Substitutions in a minibinder against YceD

An arginine stands out from one helix of the target, the large ribosomal RNA subunit accumulation protein YceD, at a site otherwise rich in acidic side chains and leucines. All complexes here are predicted, and every effect on binding is computed from them rather than measured.

Target sequence: MSQTLSCSAVLDNPRMFDVFAFARKQQQASGEVLVQNLSRILNEVTPDKLAQHPALRWNVTGAIRQELVAGGKSVAMPYLRLTLEGALWLECQRCLEPYQEPLTIDIWYRIVQNSAQADAAPANDERADVIVGSRQFDLIDLIDEELLLSLPLVPKHSVCPFTHESIVGYGVETSN

Starting binder, 68 residues: SSELREKLIREGRERMEALGLDMDEIEEEFYLMADRFFKNYGDLEPEEVRTRFNFPLRRLIRNYWRRQ

That arginine is the target's Arg40. The binder's second helix lies against it and the target's Glu44, Leu148 and Leu153, while its third helix faces Asp129, Glu145, Glu146 and Leu149. Each step is compared with the working design, the best so far, which is initially the starting binder.

Step 1, E29D in the second helix, presumably makes a binder inferior to the working design. Glu29 rests against the target's Leu153, whereas the variant finds no reliable placement on the target. Aspartate keeps the charge but is shorter and less suited to a helix, either of which may matter. Glu29 stays.

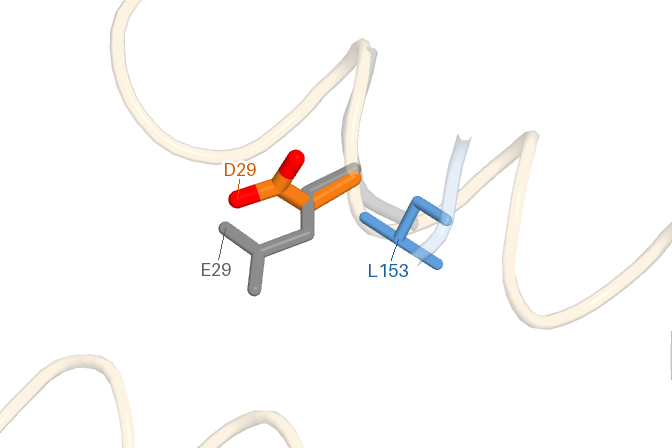
E29D near the target's Leu153, overlaid on the earlier pose, with the old side chain gray, the new one orange and target residues blue. Only one of the repeated predictions is pictured each time, with dashes for its possible hydrogen bonds; some don't hold up in repeat predictions, and the text doesn't count them.

With L32M in step 2, one turn along, the predicted interaction is essentially undisturbed. Methionine lies against the target's Leu153 as leucine does, a like-for-like hydrophobic exchange, although the binder's Arg62 loses contact with the target's Ala128. Leu32 is retained.

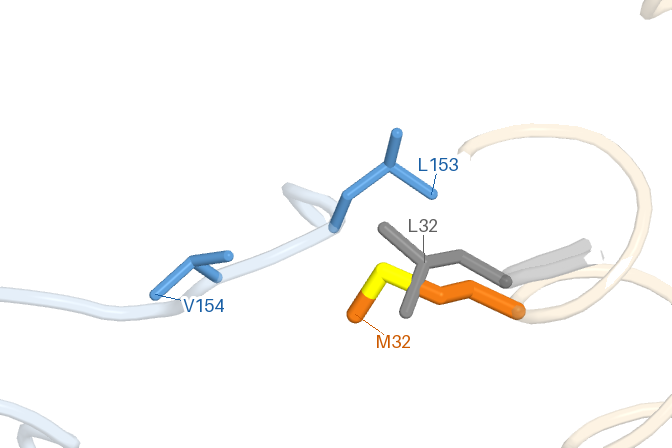
L32M beside the target's Leu153 and Val154.

Step 3 places L44H in the loop after the second helix, and the variant's predicted affinity seems lower than the working design's. Leu44 only grazes the target's Arg40, yet with histidine no dependable complex emerges. So faint a contact does not explain the loss. Leu44 stays.

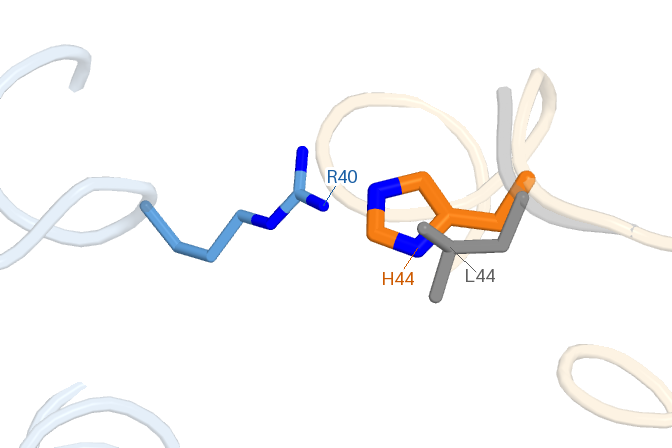
L44H near the target's Arg40, overlaid on the earlier pose.

In the modelled complex, the S1G variant of step 4 binds about as favorably as the working design. Neither serine nor glycine at the binder's N terminus keeps any contact with the target, and the substitution is not adopted.

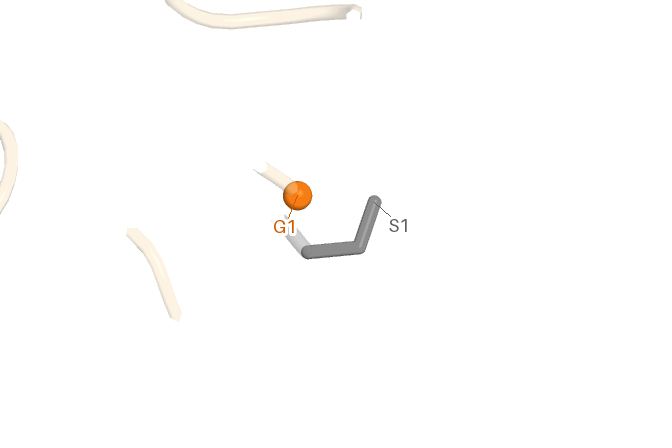
S1G, with no target residue close enough to draw.

When step 5 combines R36Y in the second helix with W65F in the third, predicted binding gets worse. Arg36 hydrogen-bonds to the target's backbone at Leu148, Leu151 and Pro152, and Trp65 lies against the target's Asn124. The variant docks differently, with Tyr36 making no lasting contact and Phe65 moving to the target's Arg40 and Leu148. Tyrosine cannot reproduce arginine's spread of hydrogen bond donors, a plausible cause, but the two effects cannot be separated. Both substitutions are dropped.

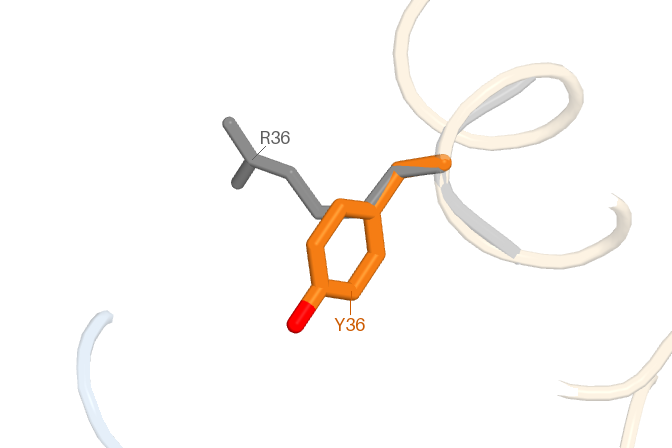
R36Y, with the old binder overlaid on the new pose and no target residue close enough to draw.

Step 6, R66E near the end of the third helix, presumably leaves the binder on par with the working design. Arg66 has no steady partner, while Glu66 hydrogen-bonds to the target's Ser115. That bond comes with a different pose and no clear benefit, so Arg66 remains.

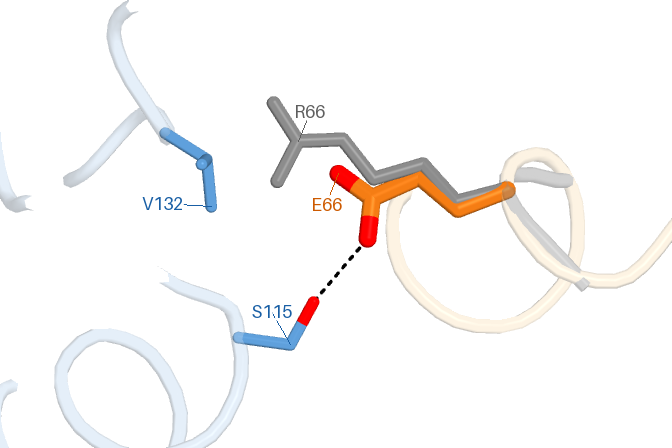
R66E near the target's Ser115 and Val132, with the old binder overlaid on the new pose.

With R62M in step 7, also in the third helix, the predicted interaction is reinforced. Arg62 hydrogen-bonds to the backbone of the target's Glu126 and touches Ala128; Met62 instead leans on Asp129. A neutral side chain may be easier to bury here, though the contacts alone do not account for the gain. Met62 enters the working design.

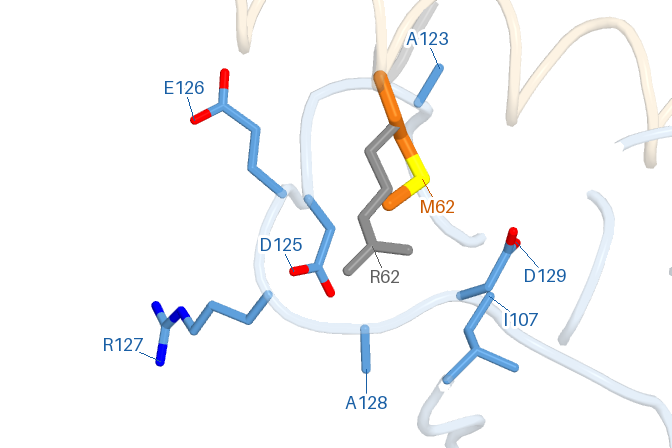
R62M beside the target's Glu126, Ala128 and Asp129.

Step 8 puts F55R in the third helix, and the predicted affinity is much higher than the working design's. Phe55 sits against the target's Tyr109, Ile131, Glu145 and Leu149, offering no charge to the surrounding carboxylates. Arg55 forms salt bridges with Asp129, Glu145 and Glu146 while still touching Leu149. It probably succeeds by pairing a long aliphatic stem with a positive tip. The binder's Lys39 and Asn40 also gain hydrogen bonds to the target's Asn43, while Met62 leaves Asp129. Arg55 is carried forward.

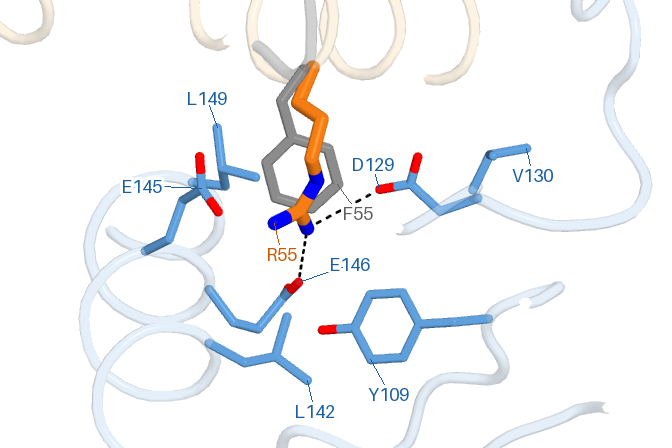
F55R among the target's Tyr109, Asp129, Glu145, Glu146 and Leu149.

In the modelled complex, the R55D variant of step 9 binds far less favorably than the working design. Aspartate still touches the target's Leu149, but it forfeits the salt bridges and brings a negative charge close to Glu145, where repulsion is likely. Farther off, the binder's Leu32 and Asp43 lose their hold on the target's Leu153 and Arg40, respectively. Arg55 stays.

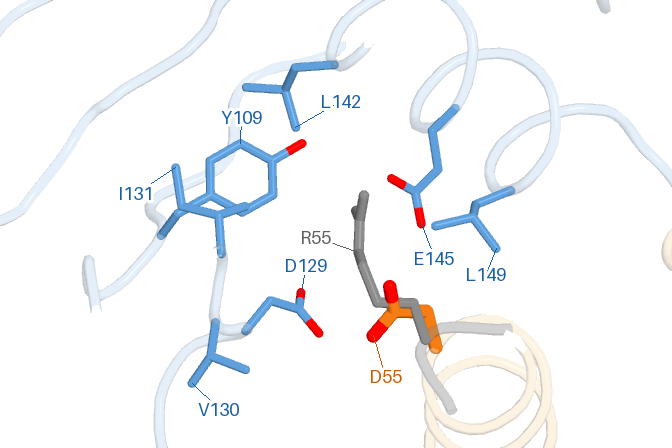
R55D near the target's Asp129, Glu145 and Leu149.

When step 10 joins R36Q to R52L in the third helix, predicted binding gets much worse. Gln36 keeps none of arginine's backbone hydrogen bonds. Arg52's salt bridges to the target's Asp141 and Glu145 also vanish, and Leu52 ends up against Asn124 in a changed pose. Removing two positive charges plausibly unseats the binder from this acidic surface, but neither substitution can be blamed alone. Neither is kept.

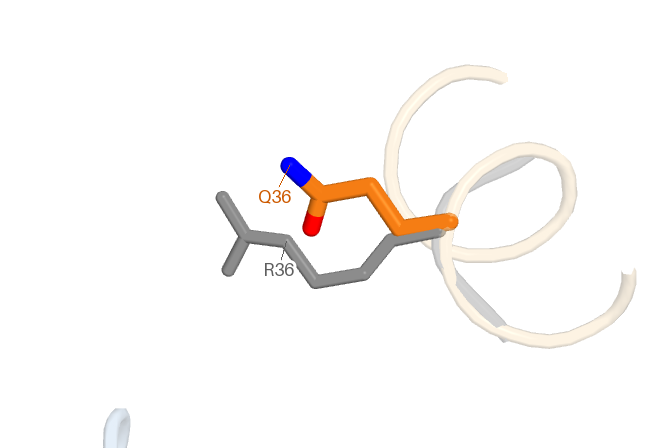
R36Q, with the old binder overlaid on the new pose and no target residue close enough to draw.

Step 11, L32H, presumably gives a binder about equal to the working design. Histidine meets the target's Leu153 as leucine and methionine do, suggesting that this position needs some bulk but no particular chemistry. The binder's Arg36 gives up its hydrogen bond to the target's Leu148 and gains contact with Leu151. Leu32 remains.

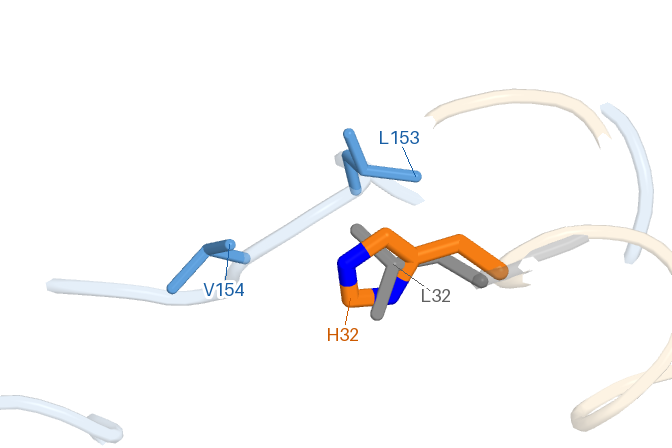
L32H beside the target's Leu153 and Val154.

With R50L and R58Y in step 12, both in the third helix, the predicted interaction is largely undisturbed. Position 50 has no steady target contact either way. Arg58 forms a salt bridge with the target's Asp129 and a hydrogen bond to the Pro122 backbone, whereas Tyr58 merely brushes Ala123 and Asp129. Those bonds look dispensable, perhaps because the binder's Arg55 and Arg59 also pair with Asp129. The working design is unchanged.

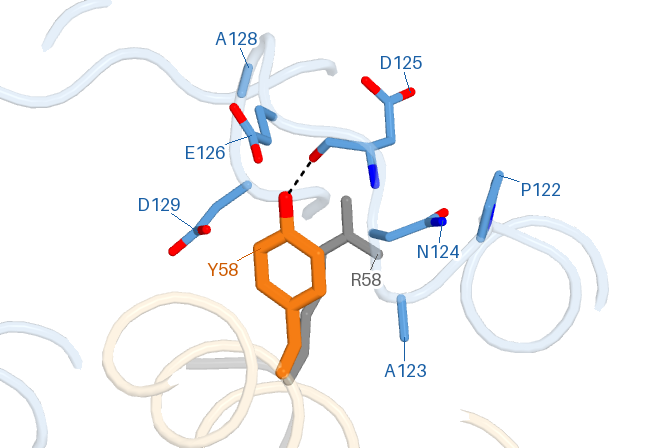
R58Y near the target's Pro122, Ala123 and Asp129.

Step 13 pairs Y41W in the second helix with R55F, and the predicted affinity is much lower than the working design's. Tyr41 lies on the target's Arg40 and Leu148; the larger tryptophan keeps Leu148 but trades Arg40 for Glu145. Phe55 fits against Ile131, Glu145 and Leu149 without any salt bridge. Since this reverses step 8, position 55 probably explains much of the drop, leaving tryptophan's own effect unknown. Both are discarded.

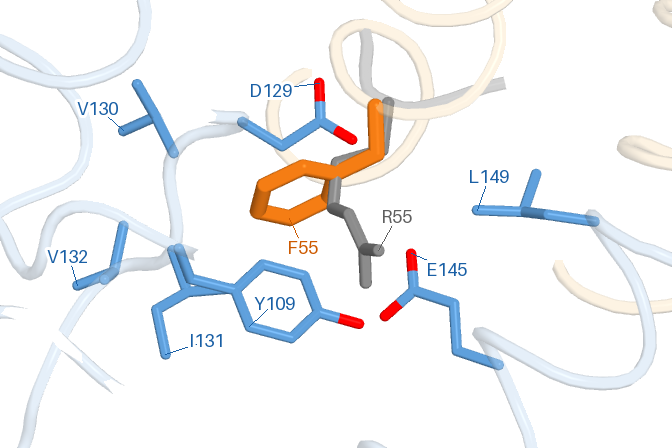
R55F among the target's Asp129, Ile131, Glu145 and Leu149.

In the modelled complex, the step 14 variant, with R15L in the first helix and N40Y in the second, binds more favorably than the working design. Position 15 only skims the target's Ala123 before and after. Like the binder's Asn40, Tyr40 hydrogen-bonds to the target's Glu44 and Arg40 backbone, but its ring extends the packing from Arg40 and Leu148 to Asn43 and Glu44. The binder's Tyr41 gains a hydrogen bond to the target's Arg40, while Asp43 loses its salt bridge there. The broader coverage may be what helps, though neither substitution is tested alone. Both are carried forward.

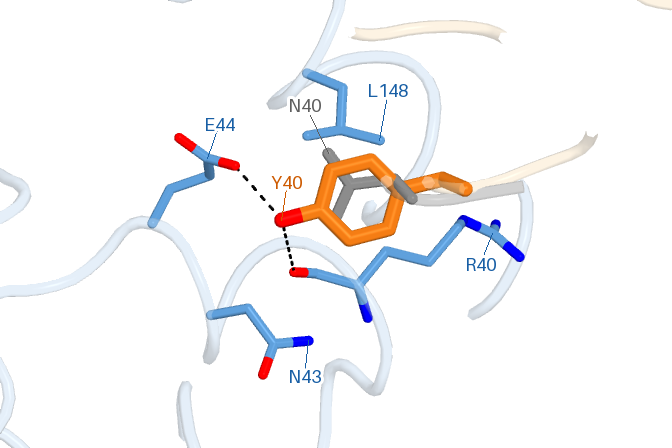
N40Y against the target's Arg40, Asn43, Glu44 and Leu148.

When step 15 brings Y41K together with R55A, predicted binding gets much worse. Lys41 loses tyrosine's contacts with the target's Arg40 and Leu148, and its charge is an unlikely match for that arginine. Ala55 scarcely reaches Leu149 and forms no salt bridges. Either loss could be responsible, and both substitutions are rejected.

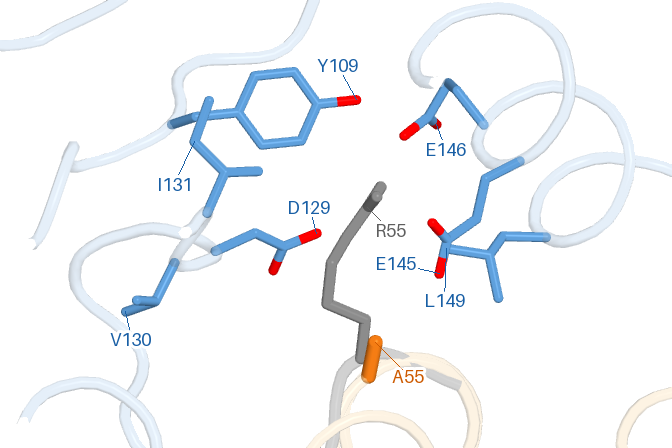
R55A near the target's Asp129, Glu145, Glu146 and Leu149.

Step 16, R55H, presumably makes the binder inferior to the working design. Histidine hydrogen-bonds to the target's Asp129 and Glu145 and touches Leu149, but misses Glu146, Tyr109 and Ile131. Shorter and mostly neutral, it appears to replace arginine only in part. Arg55 stays.

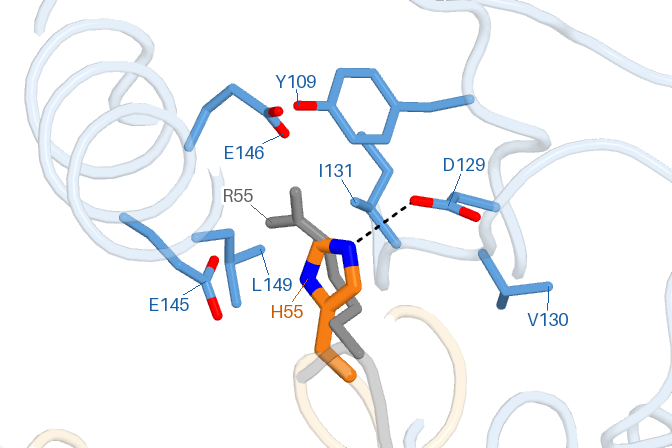
R55H among the target's Asp129, Glu145, Glu146 and Leu149.

With R52K in step 17, the predicted interaction is essentially undisturbed. Arg52 bridges to the target's Asp141 and Glu145 but sits near the like charge of Arg40. Lysine keeps only the Glu145 bridge and avoids that encounter, so the changes may cancel. Arg52 is retained.

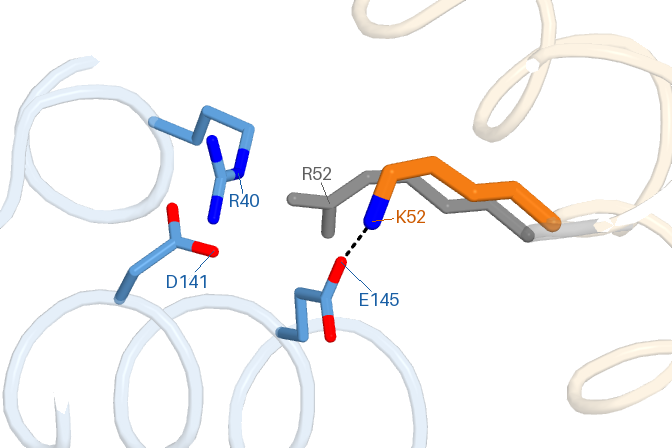
R52K near the target's Arg40, Asp141 and Glu145.

The best design overall comes from step 14 and carries R15L, N40Y, F55R and R62M. It is predicted to bind far better than the starting binder, with a confidently modelled interface.

Final binder: SSELREKLIREGRELMEALGLDMDEIEEEFYLMADRFFKYYGDLEPEEVRTRFNRPLRRLIMNYWRRQ

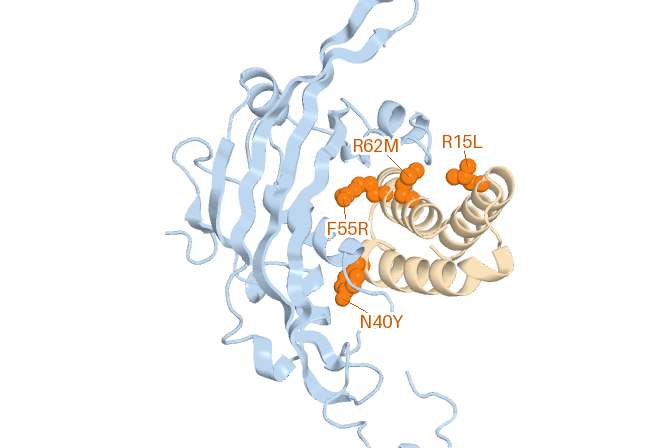
The whole final complex, with the target pale blue, the binder pale orange and the side chains that differ from the start as orange spheres.

Above all, the predictions favor arginine at binder position 55, where it reaches the target's Asp129, Glu145 and Glu146 and lies along Leu149. Phenylalanine and histidine fall short there, and a negative charge is especially to be avoided. The binder's Arg59 and either arginine or lysine at 52 add to this charge pairing, while Arg36 holds the target's backbone at Leu148, Leu151 and Pro152. Both variants that replace Arg36 fare worse and dock differently, although each carries a second substitution.

Around the target's Arg40 and Leu148, the favored design uses tyrosines at 40 and 41 that both pack and hydrogen-bond, though neither is assessed in isolation. The predictions also prefer methionine to arginine at binder position 62, and advise against aspartate at 29 or histidine at 44. Binder positions 1, 32, 50, 58 and 66 appear to tolerate the substitutions tried.